# Fitting an antibody to a DUF2442 protein

How can an antibody grip a surface where acidic and small polar side chains surround a few leucines? Polar groups that give up water need new partners, while hydrocarbon needs a close fit. This is the problem posed by a DUF2442 domain-containing protein from Clostridium perfringens.

Target: MSHIFLGVAPLDGYLLKFYLNSGGFALLDMKPFLEQGDFIILKDLKLFKTVKLDELQGIEWDSVNLSLSRDTIIANMY

Starting antibody Fv: VH: EVQLQQSGAELVKPGASVKISCKASGYTKTRTPMNWVKQSRGKSLEWIGYIIPGNGNINYNQRFKGKATLTVDKSSSTAYIQLNSLTSEDSAVYYCARNYHWDSGIIYYWGQGTSVTVSS VL: DIVMTQTTSSLSASLGDRVTISCRASQDIGNKLNWYQQKPDGTVKLLLYYADKLVSGVPSRFSGSGSGTDYSLTISNLEPEDIATYYCQQGYSLPVTFGGGTKLEIK

In silico complex, binder last:
Amino acid sequence: MSHIFLGVAPLDGYLLKFYLNSGGFALLDMKPFLEQGDFIILKDLKLFKTVKLDELQGIEWDSVNLSLSRDTIIANMY
Amino acid sequence: EVQLQQSGAELVKPGASVKISCKASGYTKTRTPMNWVKQSRGKSLEWIGYIIPGNGNINYNQRFKGKATLTVDKSSSTAYIQLNSLTSEDSAVYYCARNYHWDSGIIYYWGQGTSVTVSS
Amino acid sequence: DIVMTQTTSSLSASLGDRVTISCRASQDIGNKLNWYQQKPDGTVKLLLYYADKLVSGVPSRFSGSGSGTDYSLTISNLEPEDIATYYCQQGYSLPVTFGGGTKLEIK
């Protein structure tokens, strides 16, 4: 089943909520990613909250040149 | 907007080398692969390999090891492919092409192509 | 290496027609299948990704389907601008591999 992300919203606790074309939603816990490499900068909530969908069903934090692909989101979301 | 501008057409003699440039402009992520792709007349697209500009990591298609050398100049946002010991089989159009994300296999941005003609 | 096969190398159709271009992978690629259009002038652009997702700005008459090893690209209401060669590409594993291409001509 192929999900289409309609939007993404940051939630408390470094969670991302994805709105699905099915009418439901999925969650991605970003905390594991924030312990790794360049993603550490997203512990700053002002930066974390700038997340948006990109053109290829991934997400990006444009001001800091960070992104995650749809593949990574799907593999880690619940 | 990302744009990939390649150097101009090359007419070269057998046995020579050629170096093709691909300059990235606009917003670019240094962590995404820059691919090189060959297309001979009447043939499909062949992947040569990629280089990741931010760390210099390279993956070659085994078929092109020894033929192609990939490099980057981070200060100018330019990637290069050098083709050695040219033969008529190397006559082709060569594209640089860049992935959208670091962690997927979707090639999104394409240069205009560079024609290489090896004349005997 | 994953072999991508497009059994139809060229296809001729009329304006307004619906055409379907097939692509088969030598193994399951988990819908990591991309479609590219190469115009006669050599310009290459991505049309679809993840088998069925349309790139923003690509006309809705383009659609994709398939899973596992079998994929297809459908173009409805053919327009003159659709004269091109269409390539599938798997994004599942290295080395990156492309199908042989299907050249679309409008008669």
């Amino acid at each position: 089943m192929s999900h289409i992300f309609l939007g993404v919203a940051p939630l408390d606790g470094y969670l991302l909520k994805f709105y699905l074309n099915s009418g439901g939603f999925a969650l991605l816990d970003m905390k594991p990613f924030l312990e790794q490499g360049d993603f550490i900068i997203l512990k700053d909530l002002k930066l974390f909250k700038t997340v948006k969908l990109d053109e290829l069903q991934g997400i990006e934090w444009d001001s800091v040149n960070l992104s995650l692909s749809r593949d990574t989101i799907i593999a880690n979301m619940y | 907007e990302v744009q990939l501008q390649q150097s101009g057409a090359e007419l070269v003699k057998p046995g020579a080398s050629v170096k093709i440039s691909c300059k990235a402009s606009g917003y670019t992520k240094t962590r995404t692969p820059m691919n090189w792709v060959k297309q001979s007349r009447g043939k499909s697209l062949e992947w040569i390999g990629y280089i990741i500009p931010g760390n210099g990591n390279i993956n070659y298609n085994q078929r092109f090891k020894g033929k192609a050398t990939l490099t980057v100049d981070k200060s100018s946002s330019t990637a290069y492919i050098q083709l050695n010991s040219l033969t008529s089989e190397d006559s082709a159009v060569y594209y640089c092409a860049r992935n959208y994300h670091w962690d997927s296999g979707i090639i999104y941005y394409w240069g205009q192509g560079t024609s290489v003609t090896v004349s005997s | 290496d994953i072999v991508m096969t497009q059994t139809t190398s060229s296809l001729s159709a009329s304006l307004g027609d619906r055409v379907t271009i097939s692509c088969r992978a030598s193994q399951d690629i988990g819908n990591k299948l991309n479609w590219y259009q190469q115009k006669p002038d050599g310009t290459v652009k991505l049309l679809l990704y993840y088998a069925d997702k349309l790139v923003s700005g690509v006309p809705s008459r383009f659609s994709g389907s398939g899973s596992g090893t079998d994929y297809s690209l459908t173009i409805s209401n053919l327009e003159p601008e659709d004269i091109a060669t269409y390539y599938c590409q798997q994004g599942y594993s290295l080395p990156v591999t492309f199908g042989g291409g299907t050249k679309l001509e409008i008669k």

All structures and binding outcomes here are computed predictions, not measurements. Numbering is sequential along each chain. Antibody residues carry VH or VL, and all others belong to the target. Each design is built from and compared with the working design, the best so far, and mutations carry forward only where stated.

## VH Ile58→Thr, VL Lys53→Leu

Consider VH Ile58→Thr with VL Lys53→Leu. Do they raise, lower or preserve binding?

Prediction: They raise it greatly, and both carry forward.

VL Lys53 hydrogen-bonds to Ser2 but holds its positive charge near Arg70. Leucine gives up that bond and still packs on Arg70, plausibly relieving repulsion. VH position 58 has no steady contact either way, though its contribution cannot be separated.

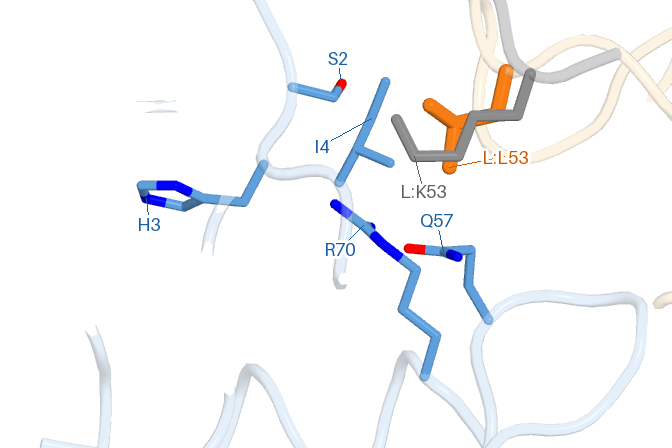
VL Lys53→Leu near Ser2 and Arg70, with the old side chain gray, the new orange and target residues blue. Throughout, dashed lines are the polar contacts of just the one model drawn; a bond that most other predictions lack is treated as absent in the text.

## VH Thr28→Gln, VH Tyr100→His

How does VH Thr28→Gln with VH Tyr100→His fare against the working design?

Prediction: It fares far worse.

VH Tyr100 lies across Asp54, Glu55 and Leu56. The smaller histidine hydrogen-bonds to Glu55 but no longer packs there, and neighboring CDR-H3 contacts disappear. The backbone of VH Gln28 gains a bond to Asn65, apparently too little compensation.

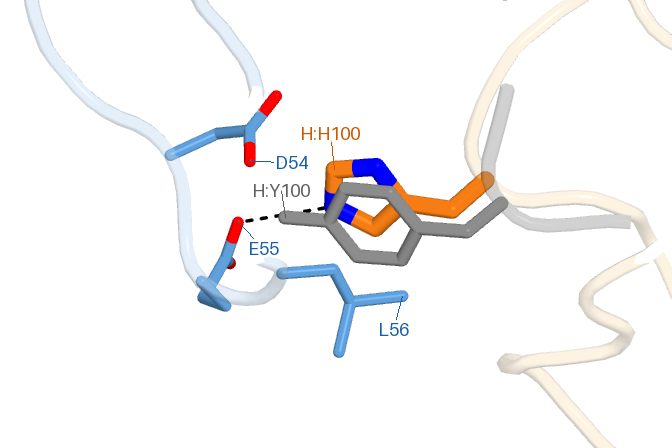
VH Tyr100→His beside Asp54, Glu55 and Leu56.

## VH Asp103→Phe, VL Tyr49→Val, VL Tyr50→Asn

Suppose someone swaps in VH Asp103→Phe, VL Tyr49→Val and VL Tyr50→Asn. Is that an upgrade?

Prediction: No, a large downgrade, with no reliable pose.

VH Asp103 hydrogen-bonds to Ser69 and Thr72, which a phenyl ring cannot do. Smaller residues also replace VL Tyr49 against Leu56 and Gln57, and VL Tyr50 against Arg70 and Asp71. Any of these could matter.

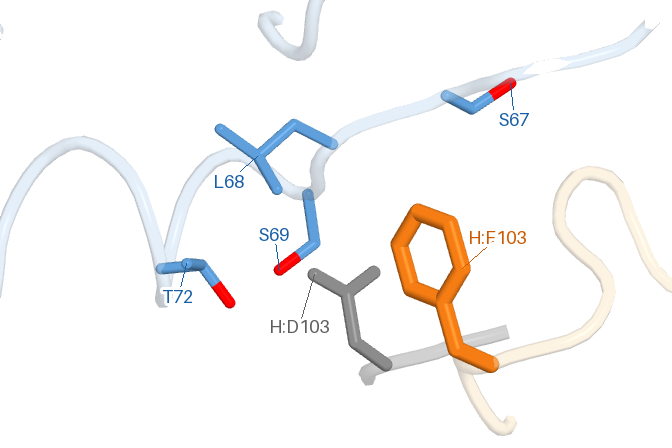
VH Asp103→Phe near Ser69 and Thr72.

## VH His101→Arg, VH Asp103→Asn, VL Leu53→Gln

What do VH His101→Arg, VH Asp103→Asn and VL Leu53→Gln do to binding?

Prediction: They lower it sharply, leaving the pose uncertain.

VH His101 bonds to Asp54 and fits against Leu56 and Ser69, where arginine may be too long. Asparagine removes the charge facing Ser69 and Thr72, while glutamine makes the Arg70 contact polar.

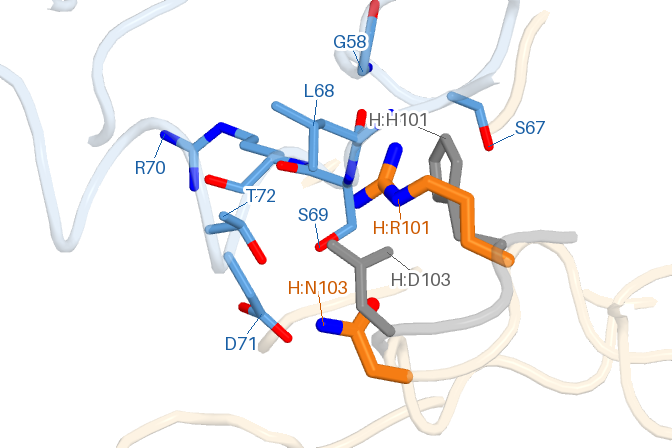
VH His101→Arg and VH Asp103→Asn, overlaid on the earlier pose near Ser69 and Thr72.

## VH Arg31→Lys, VH Tyr100→Phe

How does VH Arg31→Lys with VH Tyr100→Phe compare?

Prediction: It fares about equally.

Lysine keeps the salt bridge to Asp38 but loses packing there and a bond to the Asn65 backbone. Phenylalanine drops the bond to the Glu55 backbone yet still covers Asp54, Glu55 and Leu56. Charge and ring packing seem to be the useful features.

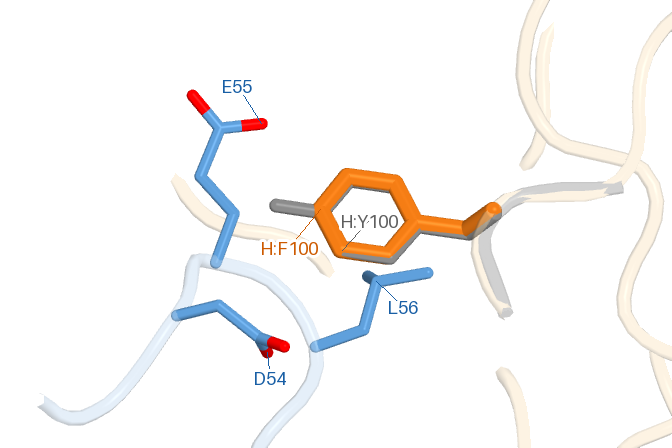
VH Tyr100→Phe beside Asp54, Glu55 and Leu56.

## VL Tyr49→Ile, VL Asp52→Tyr

Would VL Tyr49→Ile with VL Asp52→Tyr be an upgrade?

Prediction: No, a downgrade.

Isoleucine still meets Leu56 but falls short of Gln57. VL Tyr52 keeps the Ser2 bond and adds packing. Although other VL contacts appear, VH His101 leaves Leu56, suggesting a less favorable overall fit.

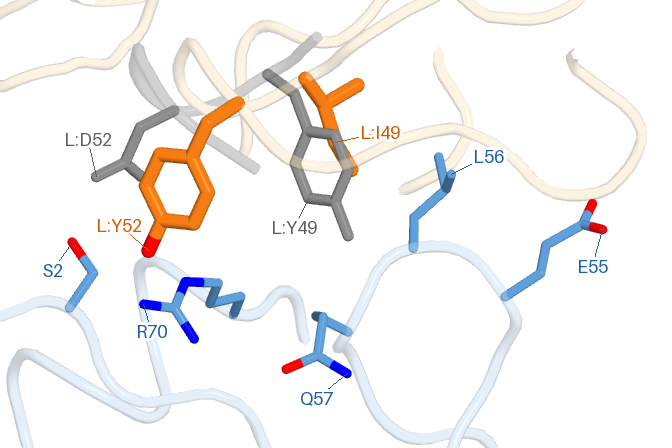
VL Tyr49→Ile and VL Asp52→Tyr near Ser2, Leu56 and Gln57.

## VH Tyr100→Leu, VH Asp103→Val, VL Lys32→Tyr

Consider VH Tyr100→Leu, VH Asp103→Val and VL Lys32→Tyr. Which way does binding move?

Prediction: It falls steeply, and no dependable pose emerges.

Leucine removes the flat ring over Asp54 through Leu56, and valine's side chain cannot bond to Ser69 or Thr72. VL Lys32 only grazes Asp71, making the VH mutations likelier causes.

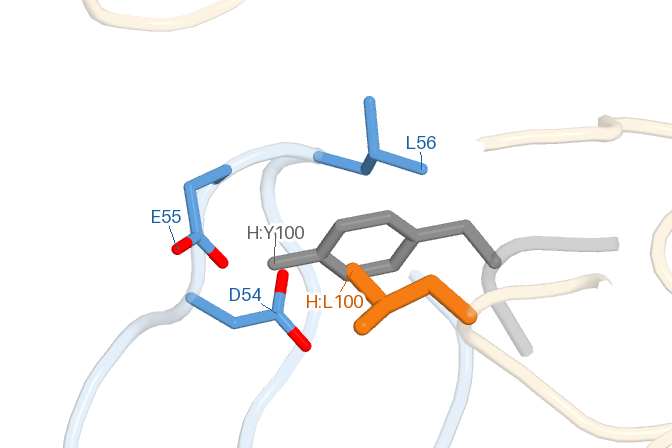
VH Tyr100→Leu beside Asp54, Glu55 and Leu56.

## VH Lys29→Arg, VH Ser104→Gly

How does VH Lys29→Arg with VH Ser104→Gly fare?

Prediction: It fares far worse.

Arginine retains the Glu60 salt bridge and adds packing on Asn65. VH Ser104 only brushes Ser69 and Asp71, but glycine may loosen its loop: VH Asp103 loses Leu68 packing and its backbone bond to Ser69. VL Tyr50 also loses a bond to Asp71.

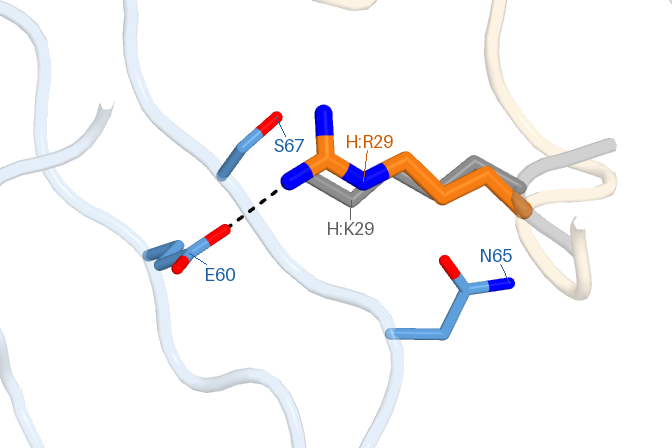
VH Lys29→Arg near Glu60 and Asn65.

## VH Thr28→Ser, VL Leu53→Trp

Suppose VH Thr28→Ser and VL Leu53→Trp go in. Is that an improvement?

Prediction: No, a large downgrade.

The backbone of VH Ser28 bonds to Asn65, while tryptophan trades Arg70 for Ile4 and Gln57. Its bulk may displace neighbors, since VL Tyr49 loses Gln57 and VH His101 loses Leu56.

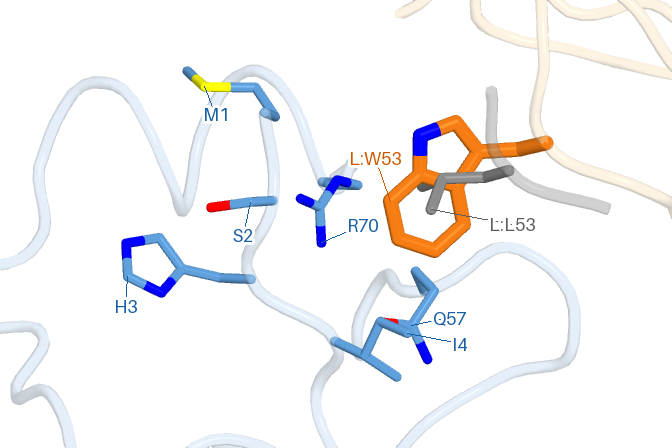
VL Leu53→Trp near Ile4, Gln57 and Arg70.

## VH Tyr108→Lys

Does VH Tyr108→Lys raise, lower or preserve binding?

Prediction: It roughly preserves it.

Tyrosine bonds to Glu55 and packs on Leu56. Lysine hardly reaches Glu55 despite their opposite charges, while VH Tyr27 gains a bond to Asn65. The tyrosine's contacts appear dispensable.

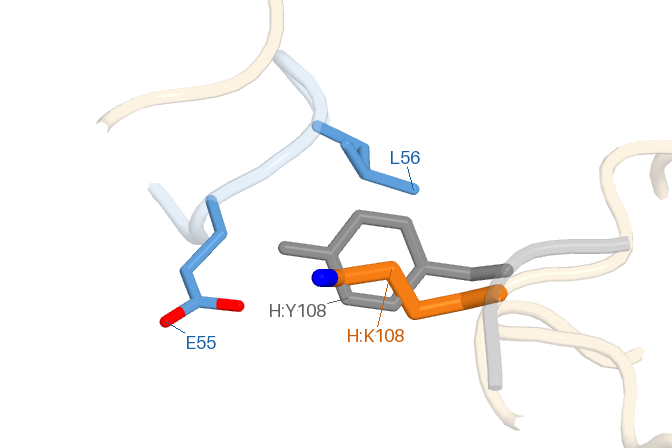
VH Tyr108→Lys near Glu55 and Leu56.

## VH Tyr100→Phe, VH Asp103→Arg, VL Tyr50→Arg

How do VH Tyr100→Phe, VH Asp103→Arg and VL Tyr50→Arg fare together?

Prediction: They fare far worse, without a trustworthy pose.

Phenylalanine is tolerated alongside VH Lys31, so suspicion falls on the arginines. One puts a long cation where aspartate accepts bonds from Ser69 and Thr72. The other replaces a ring lying against Arg70 with a like charge.

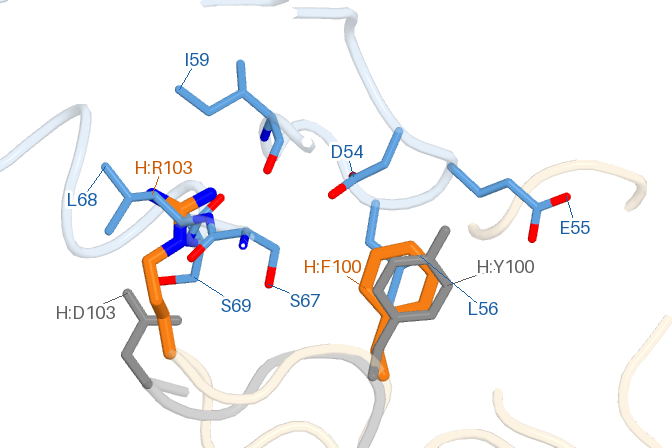
VH Asp103→Arg and VH Tyr100→Phe, overlaid on the earlier pose near Leu56 and Ser69.

## VL Tyr49→Asp, VL Asp52→Gly, VL Leu53→Ser

Would VL Tyr49→Asp, VL Asp52→Gly and VL Leu53→Ser make an upgrade?

Prediction: No, a large downgrade, with placement unresolved.

These remove the side chains meeting Leu56 and Gln57, Ser2, and Arg70, respectively. Aspartate is probably also a poor partner for nonpolar Leu56.

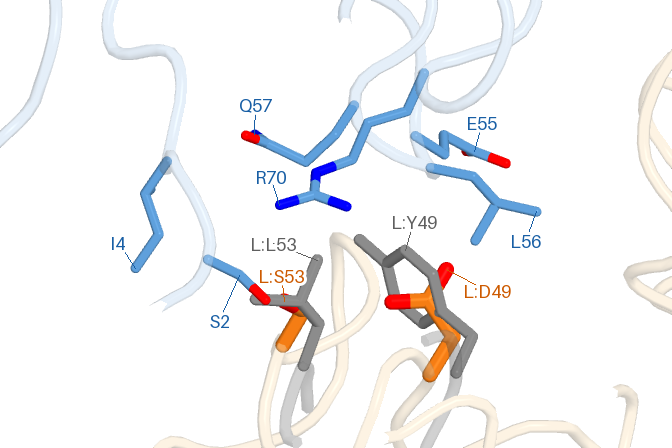
VL Tyr49→Asp and VL Leu53→Ser near Leu56 and Arg70.

## VH Lys29→Ala, VH Asp103→Glu

Consider VH Lys29→Ala with VH Asp103→Glu. What happens to binding?

Prediction: It drops sharply.

Alanine forfeits the Glu60 salt bridge. Glutamate keeps its charge and some bonds to Ser69 but loses Thr72 and Leu68, suggesting that length matters. Either mutation could drive the decline.

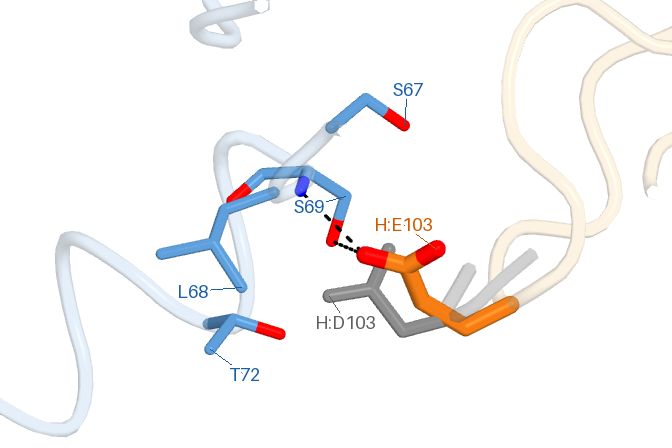
VH Asp103→Glu near Leu68, Ser69 and Thr72.

## VH Arg31→Gln, VH Asp103→Asn, VH Ser104→Asp

How does the variant with VH Arg31→Gln, VH Asp103→Asn and VH Ser104→Asp compare?

Prediction: It fares far worse.

Glutamine bonds to Asn65 but abandons the Asp38 salt bridge. Asparagine still bonds to Ser69 and Thr72, yet the backbone-mediated bonds with Ser69 vanish. VH Asp104 packs on Ser69, but moving the charge along evidently offers no rescue.

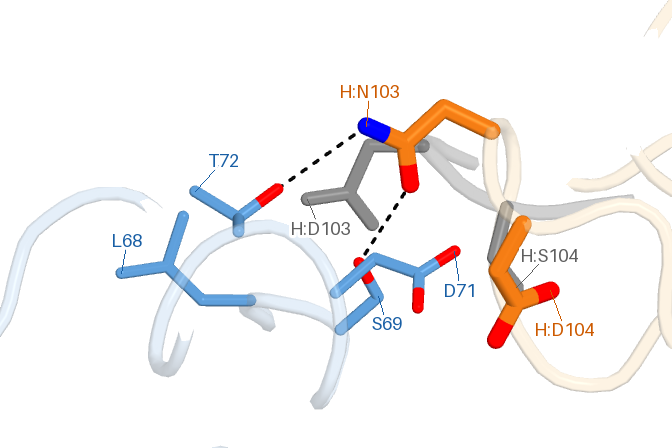
VH Asp103→Asn and VH Ser104→Asp near Ser69 and Thr72.

## VH Thr30→Ile

Suppose someone swaps in VH Thr30→Ile. Is that an upgrade?

Prediction: Yes, an upgrade, and it joins the working design.

Threonine makes no steady contact. Isoleucine packs on Asn65 and Leu66, and its backbone pairs with that of Asn65. VH Lys29 gains a salt bridge to Asp62, though VH Arg31 loses its Asn65 bond. The added hydrocarbon seems to seat CDR-H1 more closely.

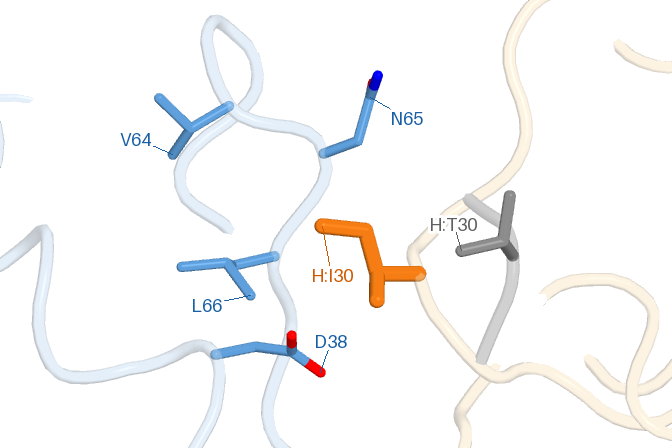
VH Thr30→Ile near Asn65 and Leu66, with the old binder overlaid on the new pose.

## VH Thr28→Val

Does VH Thr28→Val raise, lower or preserve binding?

Prediction: It lowers it.

Threonine skims Asn65, and the similarly shaped valine has no steady contact. The effect looks indirect: despite gains elsewhere, VH Ile30 loses its hold on Asn65 and VH Lys29 its bridge to Asp62.

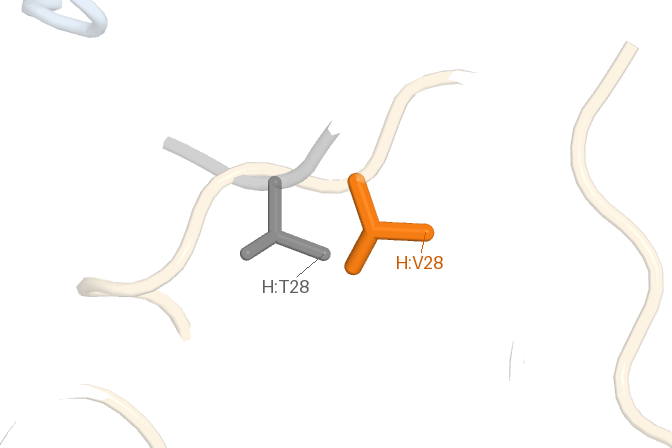
VH Thr28→Val, with no target residue close enough to draw.

## VH Tyr100→Asp, VH Ser104→Lys, VH Tyr108→Phe

How do VH Tyr100→Asp, VH Ser104→Lys and VH Tyr108→Phe fare?

Prediction: They fare far worse, and no convincing pose forms.

Aspartate replaces a ring with negative charge beside Asp54 and Glu55, a likely repulsion. Lysine may crowd the loop near Ser69. Phenylalanine cannot bond to Glu55, although that bond appears expendable.

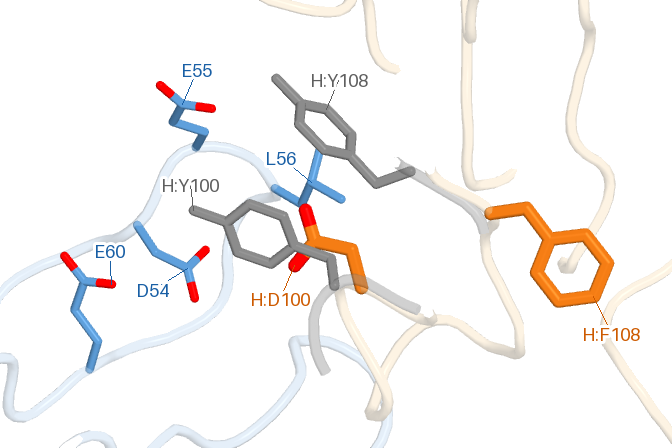
VH Tyr100→Asp and VH Tyr108→Phe, overlaid on the earlier pose near Asp54 and Glu55.

## VH Thr28→Val, VH Gly54→Tyr, VH Trp102→Pro

Would VH Thr28→Val, VH Gly54→Tyr and VH Trp102→Pro make an upgrade?

Prediction: Yes, an upgrade, and all carry forward.

VH Tyr54 bonds to Asp38, where glycine makes no steady contact, and the VH Val28 backbone now bonds to Asn65. VH Lys29 exchanges Asp62 for the target's Asp54. Proline surrenders tryptophan's packing on Phe39 and Leu68 and its bond to the Ser67 backbone, but may stiffen the loop. Valine alone is unfavorable in the model, so its companions probably matter, though neither is isolated.

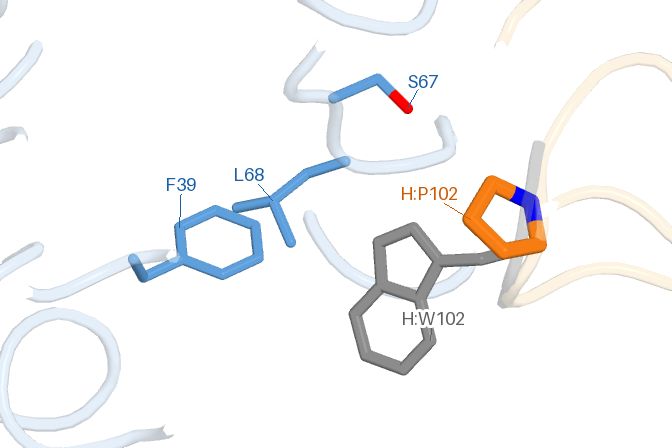
VH Trp102→Pro near Phe39, Ser67 and Leu68.

## What does this target want?

The best design combines VH Thr28→Val, VH Thr30→Ile, VH Gly54→Tyr, VH Ile58→Thr, VH Trp102→Pro and VL Lys53→Leu. Its interface is confidently modelled, and it is predicted to bind far better than the start.

Final design: VH: EVQLQQSGAELVKPGASVKISCKASGYVKIRTPMNWVKQSRGKSLEWIGYIIPYNGNTNYNQRFKGKATLTVDKSSSTAYIQLNSLTSEDSAVYYCARNYHPDSGIIYYWGQGTSVTVSS VL: DIVMTQTTSSLSASLGDRVTISCRASQDIGNKLNWYQQKPDGTVKLLLYYADLLVSGVPSRFSGSGSGTDYSLTISNLEPEDIATYYCQQGYSLPVTFGGGTKLEIK

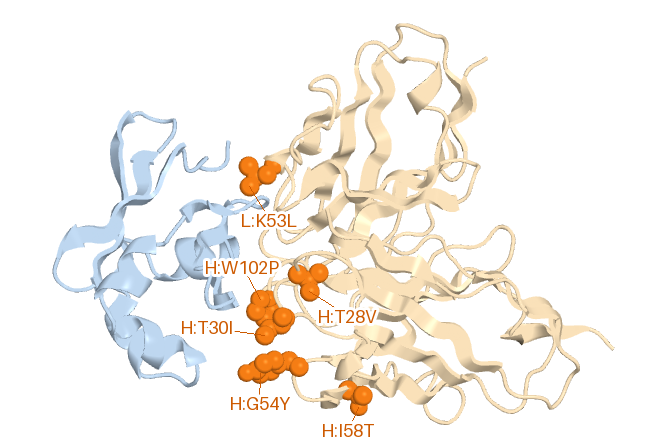
The final complex, with the target pale blue, the binder pale orange and mutated side chains as orange spheres.

The predictions favor a short carboxylate at VH 103 facing Ser69 and Thr72. Every replacement fares far worse, though always alongside other mutations. Around Leu56 they favor rings: tyrosine or phenylalanine at VH 100, histidine at VH 101 and tyrosine at VL 49. Beside Arg70 they favor tyrosine at VL 50 and a medium nonpolar residue at VL 53.

CDR-H1 does best in the models with cations at VH 29 and VH 31, meeting Glu60 and Asp38, and isoleucine at VH 30 against Asn65. VH 108 is more forgiving. The predictions discourage positive charge beside Arg70, negative charge beside Asp54 and Glu55, and shrinking the side chains that cover Leu56.